# Interface edits in a nanobody designed against a Brevundimonas response regulator

The target is a response regulator from Brevundimonas.

Target sequence: MDLTTLPLTTSSAERWAGPCDGTSRRAELPWSLDVLAVDDDAADTALIMEILRRHPRVRDVISSLTPEDALYRLAKRGFHPNLVLLDLNMPKVNGFTFLKALRQVPWLRRTPVVMLTTSRHPHDLERAHETDIMRYMVKPDSFDEMELRINGVIRQLVVRS

Starting nanobody (numbered sequentially, not by an antibody scheme): QVQLQESGGGLVQPGGSLRLSCAASGSSFSDLTFGWYRQDPGKGRELVALISSRGRALYAGSVKGRFTISRDNAKNTVYLEMSSLKPEDTAVYYCNAIRLDGGRPGKNFWGQGTQVTVSS

All structures and binding outcomes here are predictions, with no laboratory measurement behind them.

## 1. A57H/G103V

The first step edits the binder's Ala57, in CDR2, which grazes target Asp141, and Gly103, in CDR3, whose backbone hydrogen-bonds to target Ser63. The variant ranks worse than the starting design. His57 gains nothing, while Val103 loses the hydrogen bond and only brushes target Arg73. A branched side chain may disfavor the backbone shape that glycine allows.

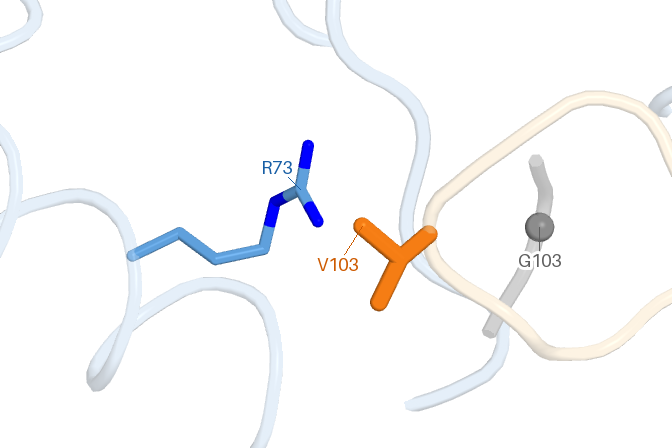
G103V beside target Arg73, with the old binder overlaid on the new pose (old side chain gray, new orange, target blue). Throughout, dashed lines are the polar contacts of just the one model drawn; the text counts only contacts that most of the models share.

## 2. L50W/S52N

In CDR2, Leu50 rests against target Phe143, and Ser52 hydrogen-bonds to target Asp41 while touching Ala43. With both replaced, predicted affinity is much lower. The nanobody cannot be placed reliably, so its contacts are unknown, but tryptophan may be too large for the space beside Phe143.

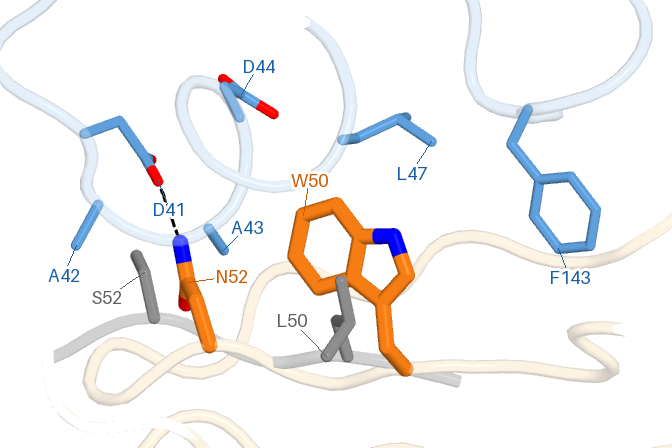
L50W/S52N with target Asp41, Ala43 and Phe143.

## 3. L50W/R54Q

The same edit beside target Phe143 is now paired with replacement of the binder's Arg54, which forms a salt bridge with target Asp40. The predicted effect is strongly negative. Again no dependable complex emerges. The shared tryptophan is a plausible cause, although it is never tested alone and glutamine also removes a complementary charge.

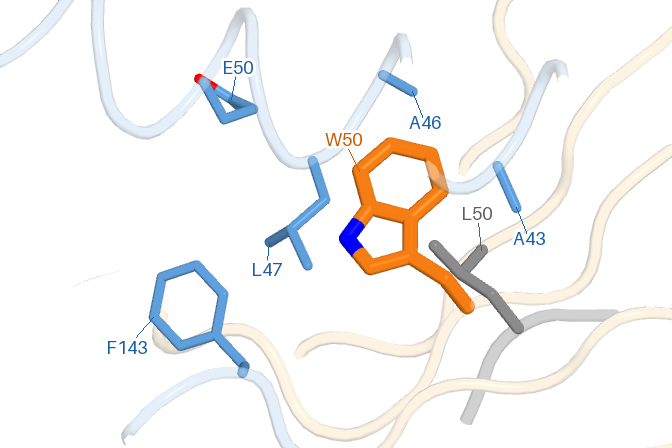
L50W with target Ala43, Leu47 and Phe143.

## 4. S52R/P105D

This step puts charges at the binder's Ser52, the partner of target Asp41, and Pro105, which lightly touches target Arg53. Predicted binding is reduced. Yet Arg52 forms salt bridges with target Asp41 and Asp44, and Asp105 forms one with Arg53. The binder's Arg56 gains a bridge to target Asp141 but loses its packing against Asp41 and Asp44, suggesting that the two arginines compete for one acidic patch.

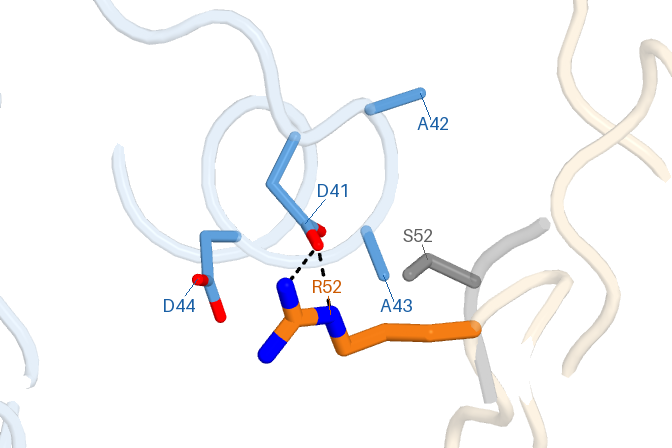
S52R with target Asp41 through Asp44.

## 5. A57T/R104L

The binder's Ala57 lies at the edge of target Asp141, and its Arg104 sits near two like charges, target Arg73 and Arg77. Editing both gives a design that ranks far worse. Thr57 remains peripheral, and Leu104 finds no stable partner. Relieving repulsion might be expected to help, so the contacts do not explain this loss.

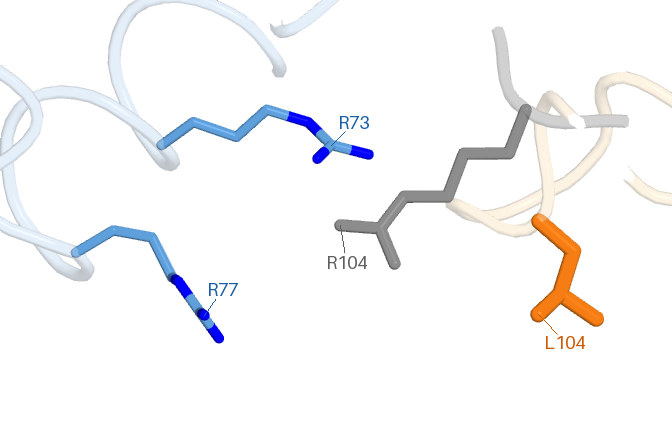
R104L with target Arg73 and Arg77.

## 6. L58Y/L100T

Leu58 of CDR2 nestles among target Ala43, Leu47, Asp141 and Phe143, while Leu100 of CDR3 lies against target Ala42 and Thr45. Predicted affinity is far lower after these edits, and the binding geometry becomes uncertain. Tyrosine may overfill the first site, and threonine may offer too little nonpolar surface at the second.

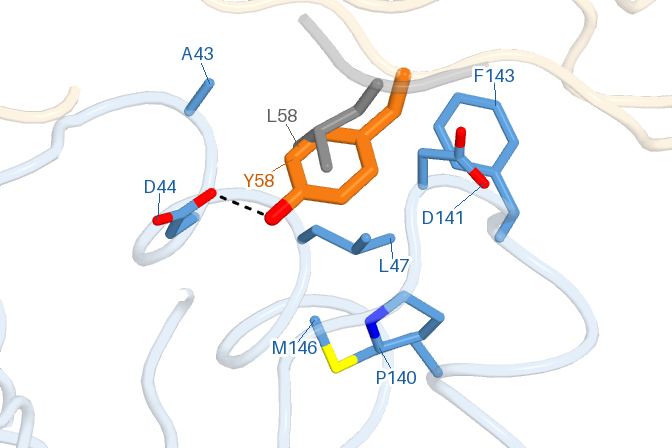
L58Y with target Ala43, Leu47, Asp141 and Phe143.

## 7. R54K/L100F

Here the edits fall on the binder's Arg54, paired with target Asp40, and Leu100, against target Ala42 and Thr45. The variant ranks better and becomes the best design so far. Lys54 keeps the salt bridge and adds a hydrogen bond to the Asp40 backbone. Phe100 lies against target Ala42 and Ala46, whose small side chains plausibly leave room for a ring on the helix. Either edit could supply the gain.

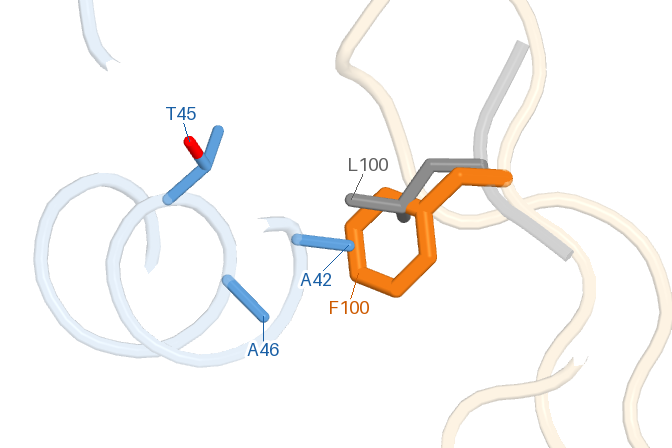
L100F with target Ala42, Thr45 and Ala46.

## 8. S53D/R104E

Acidic residues replace the binder's Ser53, which has no lasting contact, and Arg104, still near target Arg73. Predicted binding is improved, and both edits are carried forward. The nanobody shifts, and Glu104 forms a salt bridge with target Arg53. Binder Phe100 and Pro105 gain packing against target Thr45 and Ala46, respectively. Since Asp53 only skims target Ala42, the charge reversal facing a basic patch is the likelier cause, though it is not isolated.

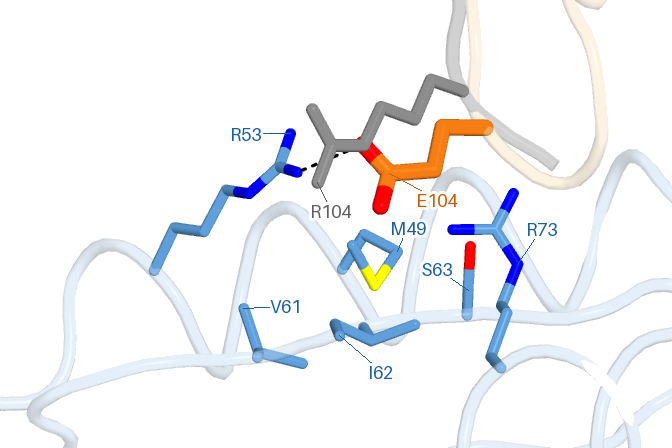
R104E with target Met49, Arg53, Ser63 and Arg73.

## 9. T33I/R56M

Thr33 of CDR1 touches target Ala43. Arg56 of CDR2 lies along target Asp41 and Asp44, forming a salt bridge with the latter and a hydrogen bond to the backbone of target Pro140. This variant ranks far worse than the best design so far and has no trustworthy placement. Methionine cannot reproduce those polar interactions, and isoleucine may crowd Ala43.

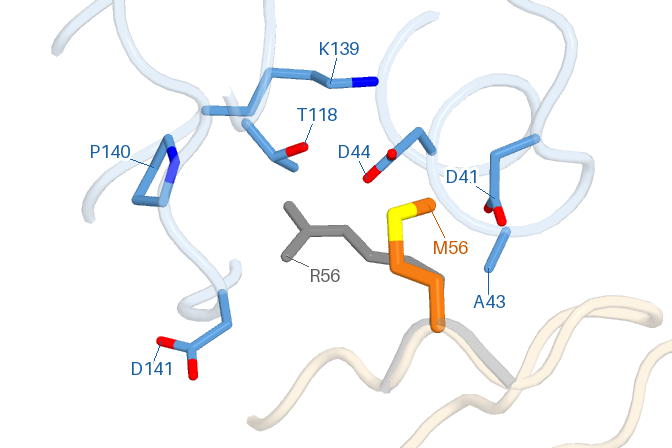
R56M overlaid on the earlier pose, with target Asp41, Asp44 and Pro140.

## 10. K107E/N108H

Neither Lys107 nor Asn108, late in CDR3, makes a persistent contact with the target. The predicted effect of replacing them is positive, and both edits are kept. Glu107 and His108 also stay out of contact, although binder Ser52 gains packing against target Ala42. The contacts offer little explanation; an indirect effect on loop shape or overall charge is possible.

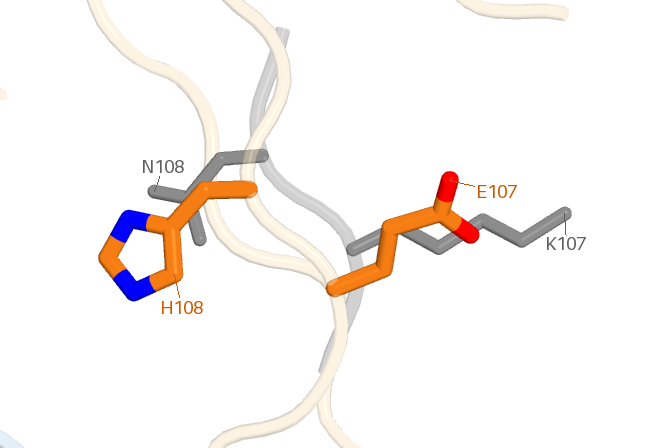
K107E/N108H, with no target residue near enough to draw.

## 11. D53I/G102A

The binder's Asp53 grazes target Ala42, and its Gly102 brushes target Leu65 and Arg73. Predicted binding is sharply reduced by these edits, and no reliable complex is obtained. The CDR3 turn may need glycine's flexibility, or isoleucine may fit poorly at the polar edge of CDR2.

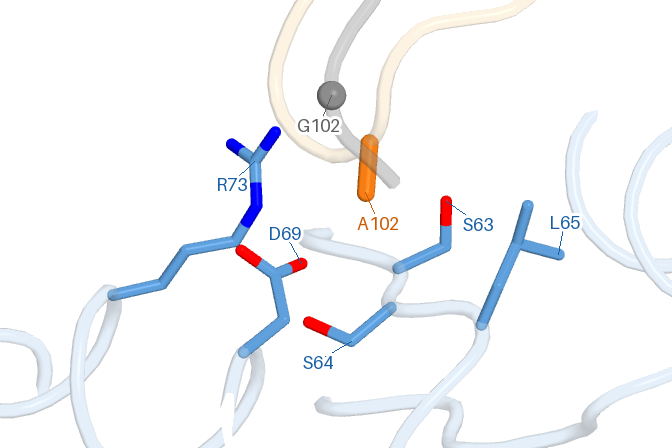
G102A overlaid on the earlier pose, with target Ser63, Leu65 and Arg73.

## 12. K54R/F100N

The binder's Lys54 engages both the side chain and backbone of target Asp40, while Phe100 now covers target Ala42, Thr45 and Leu65. With arginine and asparagine in their places, predicted affinity is much lower. Arg54 retains the salt bridge without the backbone bond, Asn100 scarcely reaches Ala42, and packing is lost elsewhere too. Removal of the large nonpolar ring probably matters most, although the edits are not separated.

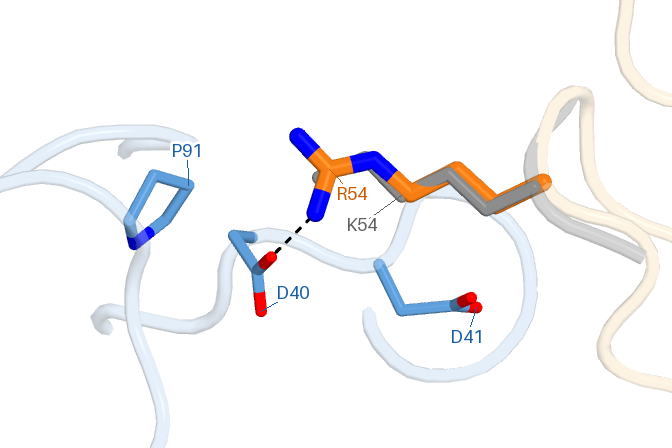
K54R with target Asp40, Asp41 and Pro91.

## 13. L50D/R56M

This step changes the binder's Leu50, against target Phe143, and Arg56, which engages target Asp41, Asp44 and Pro140. The result ranks far worse, and its position on the target is unresolved. A carboxylate beside a phenyl ring is probably costly to bury, and methionine again removes the charge that complements the acidic patch.

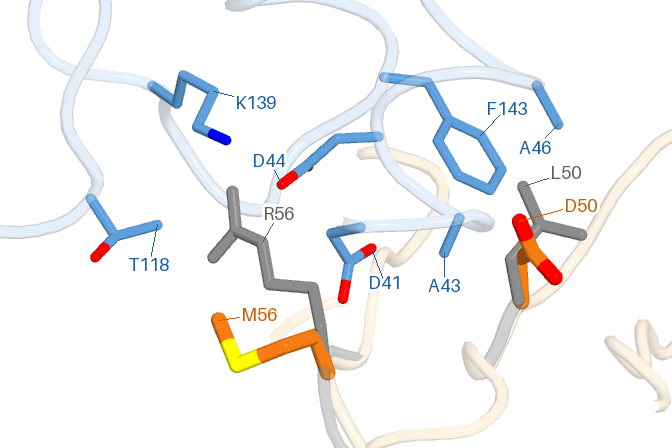
L50D/R56M overlaid on the earlier pose, with target Asp41, Asp44 and Phe143.

## 14. D53N/G103S

The binder's Asp53 makes only glancing contact with target Ala42, whereas Gly103 hydrogen-bonds through its backbone to target Ser63. The predicted effect of this pair is negative. Neither new residue holds a contact, and the nanobody shifts, losing the bond from Lys54 to the target Asp40 backbone and the packing of Phe100 against target Thr45. As in step 1, a side chain at position 103 may distort the loop.

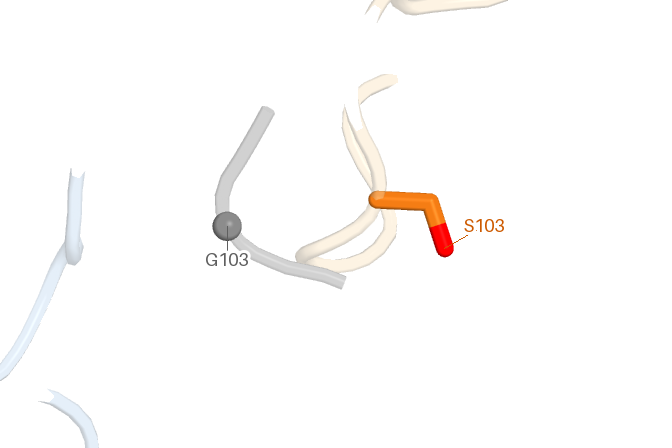
G103S, with the old binder overlaid on the new pose and no target residue near enough to draw.

## 15. A57T/E104R

The binder's Ala57 still just reaches target Asp141. Its Glu104 by now forms salt bridges with target Arg53 and Arg73, lies against Met49 and hydrogen-bonds to the Ser63 backbone. Predicted binding is greatly reduced after the edits. Thr57 stays marginal, while Arg104 turns to target Asp60 and Ile62. Losing the match to the basic patch is a likely reason, but A57T also appears in step 5 and may carry its own cost.

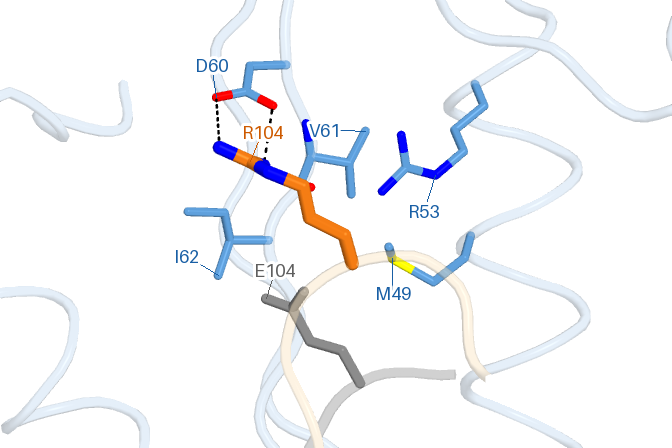
E104R with target Arg53, Asp60 and Ile62, the old binder overlaid on the new pose.

## 16. L58A/D101N

Leu58 of the binder contacts target Ala43, Leu47, Asp141 and Phe143, and Asp101 of CDR3 skirts target Arg73. The edited design ranks far worse. Ala58 still meets Asp141 and Phe143 but no longer reaches Ala43 or Leu47, and Asn101 has no consistent partner. Shortening the leucine probably leaves a gap against the target helix.

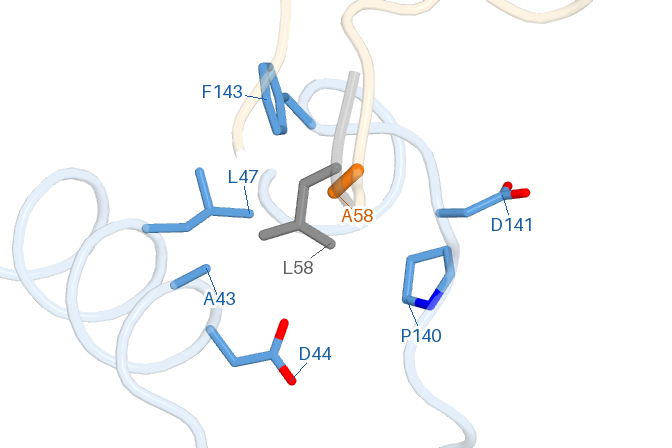
L58A with target Ala43, Leu47, Asp141 and Phe143.

## What the predictions favor

The best design overall comes from step 10. It carries S53D/R54K/L100F/R104E/K107E/N108H, ranks far better than the start and has a confidently predicted interface.

Final sequence: QVQLQESGGGLVQPGGSLRLSCAASGSSFSDLTFGWYRQDPGKGRELVALISDKGRALYAGSVKGRFTISRDNAKNTVYLEMSSLKPEDTAVYYCNAIRFDGGEPGEHFWGQGTQVTVSS

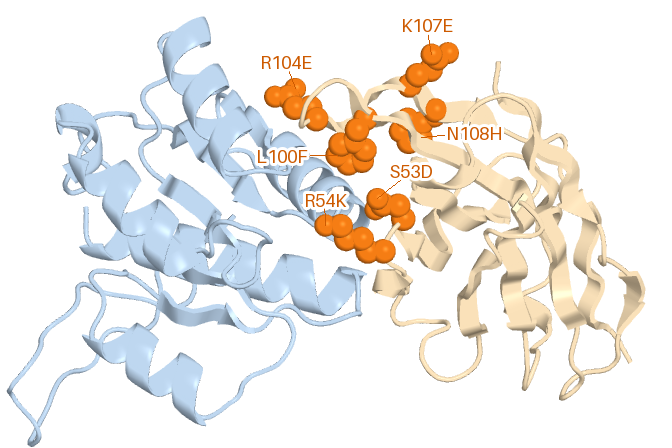
The final complex, with the target pale blue, the binder pale orange and side chains that differ from the start as orange spheres.

Because every step pairs two edits, preferences at single positions are inferences. The predictions favor a closely fitted nonpolar center, where the binder's Leu47, Leu50, Leu58 and Ala60 surround target Phe143 and the Tyr59 backbone hydrogen-bonds to target Asp141 and Phe143. Leucine appears to suit positions 50 and 58: variants with tryptophan or aspartate at the first, or tyrosine or alanine at the second, all rank far worse.

Around this center, complementary charge is favored. The binder's Lys54, Arg56 and Lys64 meet target Asp40, Asp44 and Asp141, with a small, polar Ser52 beside target Asp41. In CDR3, Glu104 pairs with target Arg53 and Arg73, an aromatic Phe100 covers the target helix at Ala42 and Thr45, and glycines at 102 and 103 probably let the loop fit. Glu107 and His108 are favored as a pair, without direct contact.

The predictions argue against removing the binder's Arg56, crowding it with another arginine at 52, placing a small polar residue at 100, adding side chains to the two glycines, or presenting a positive charge at 104.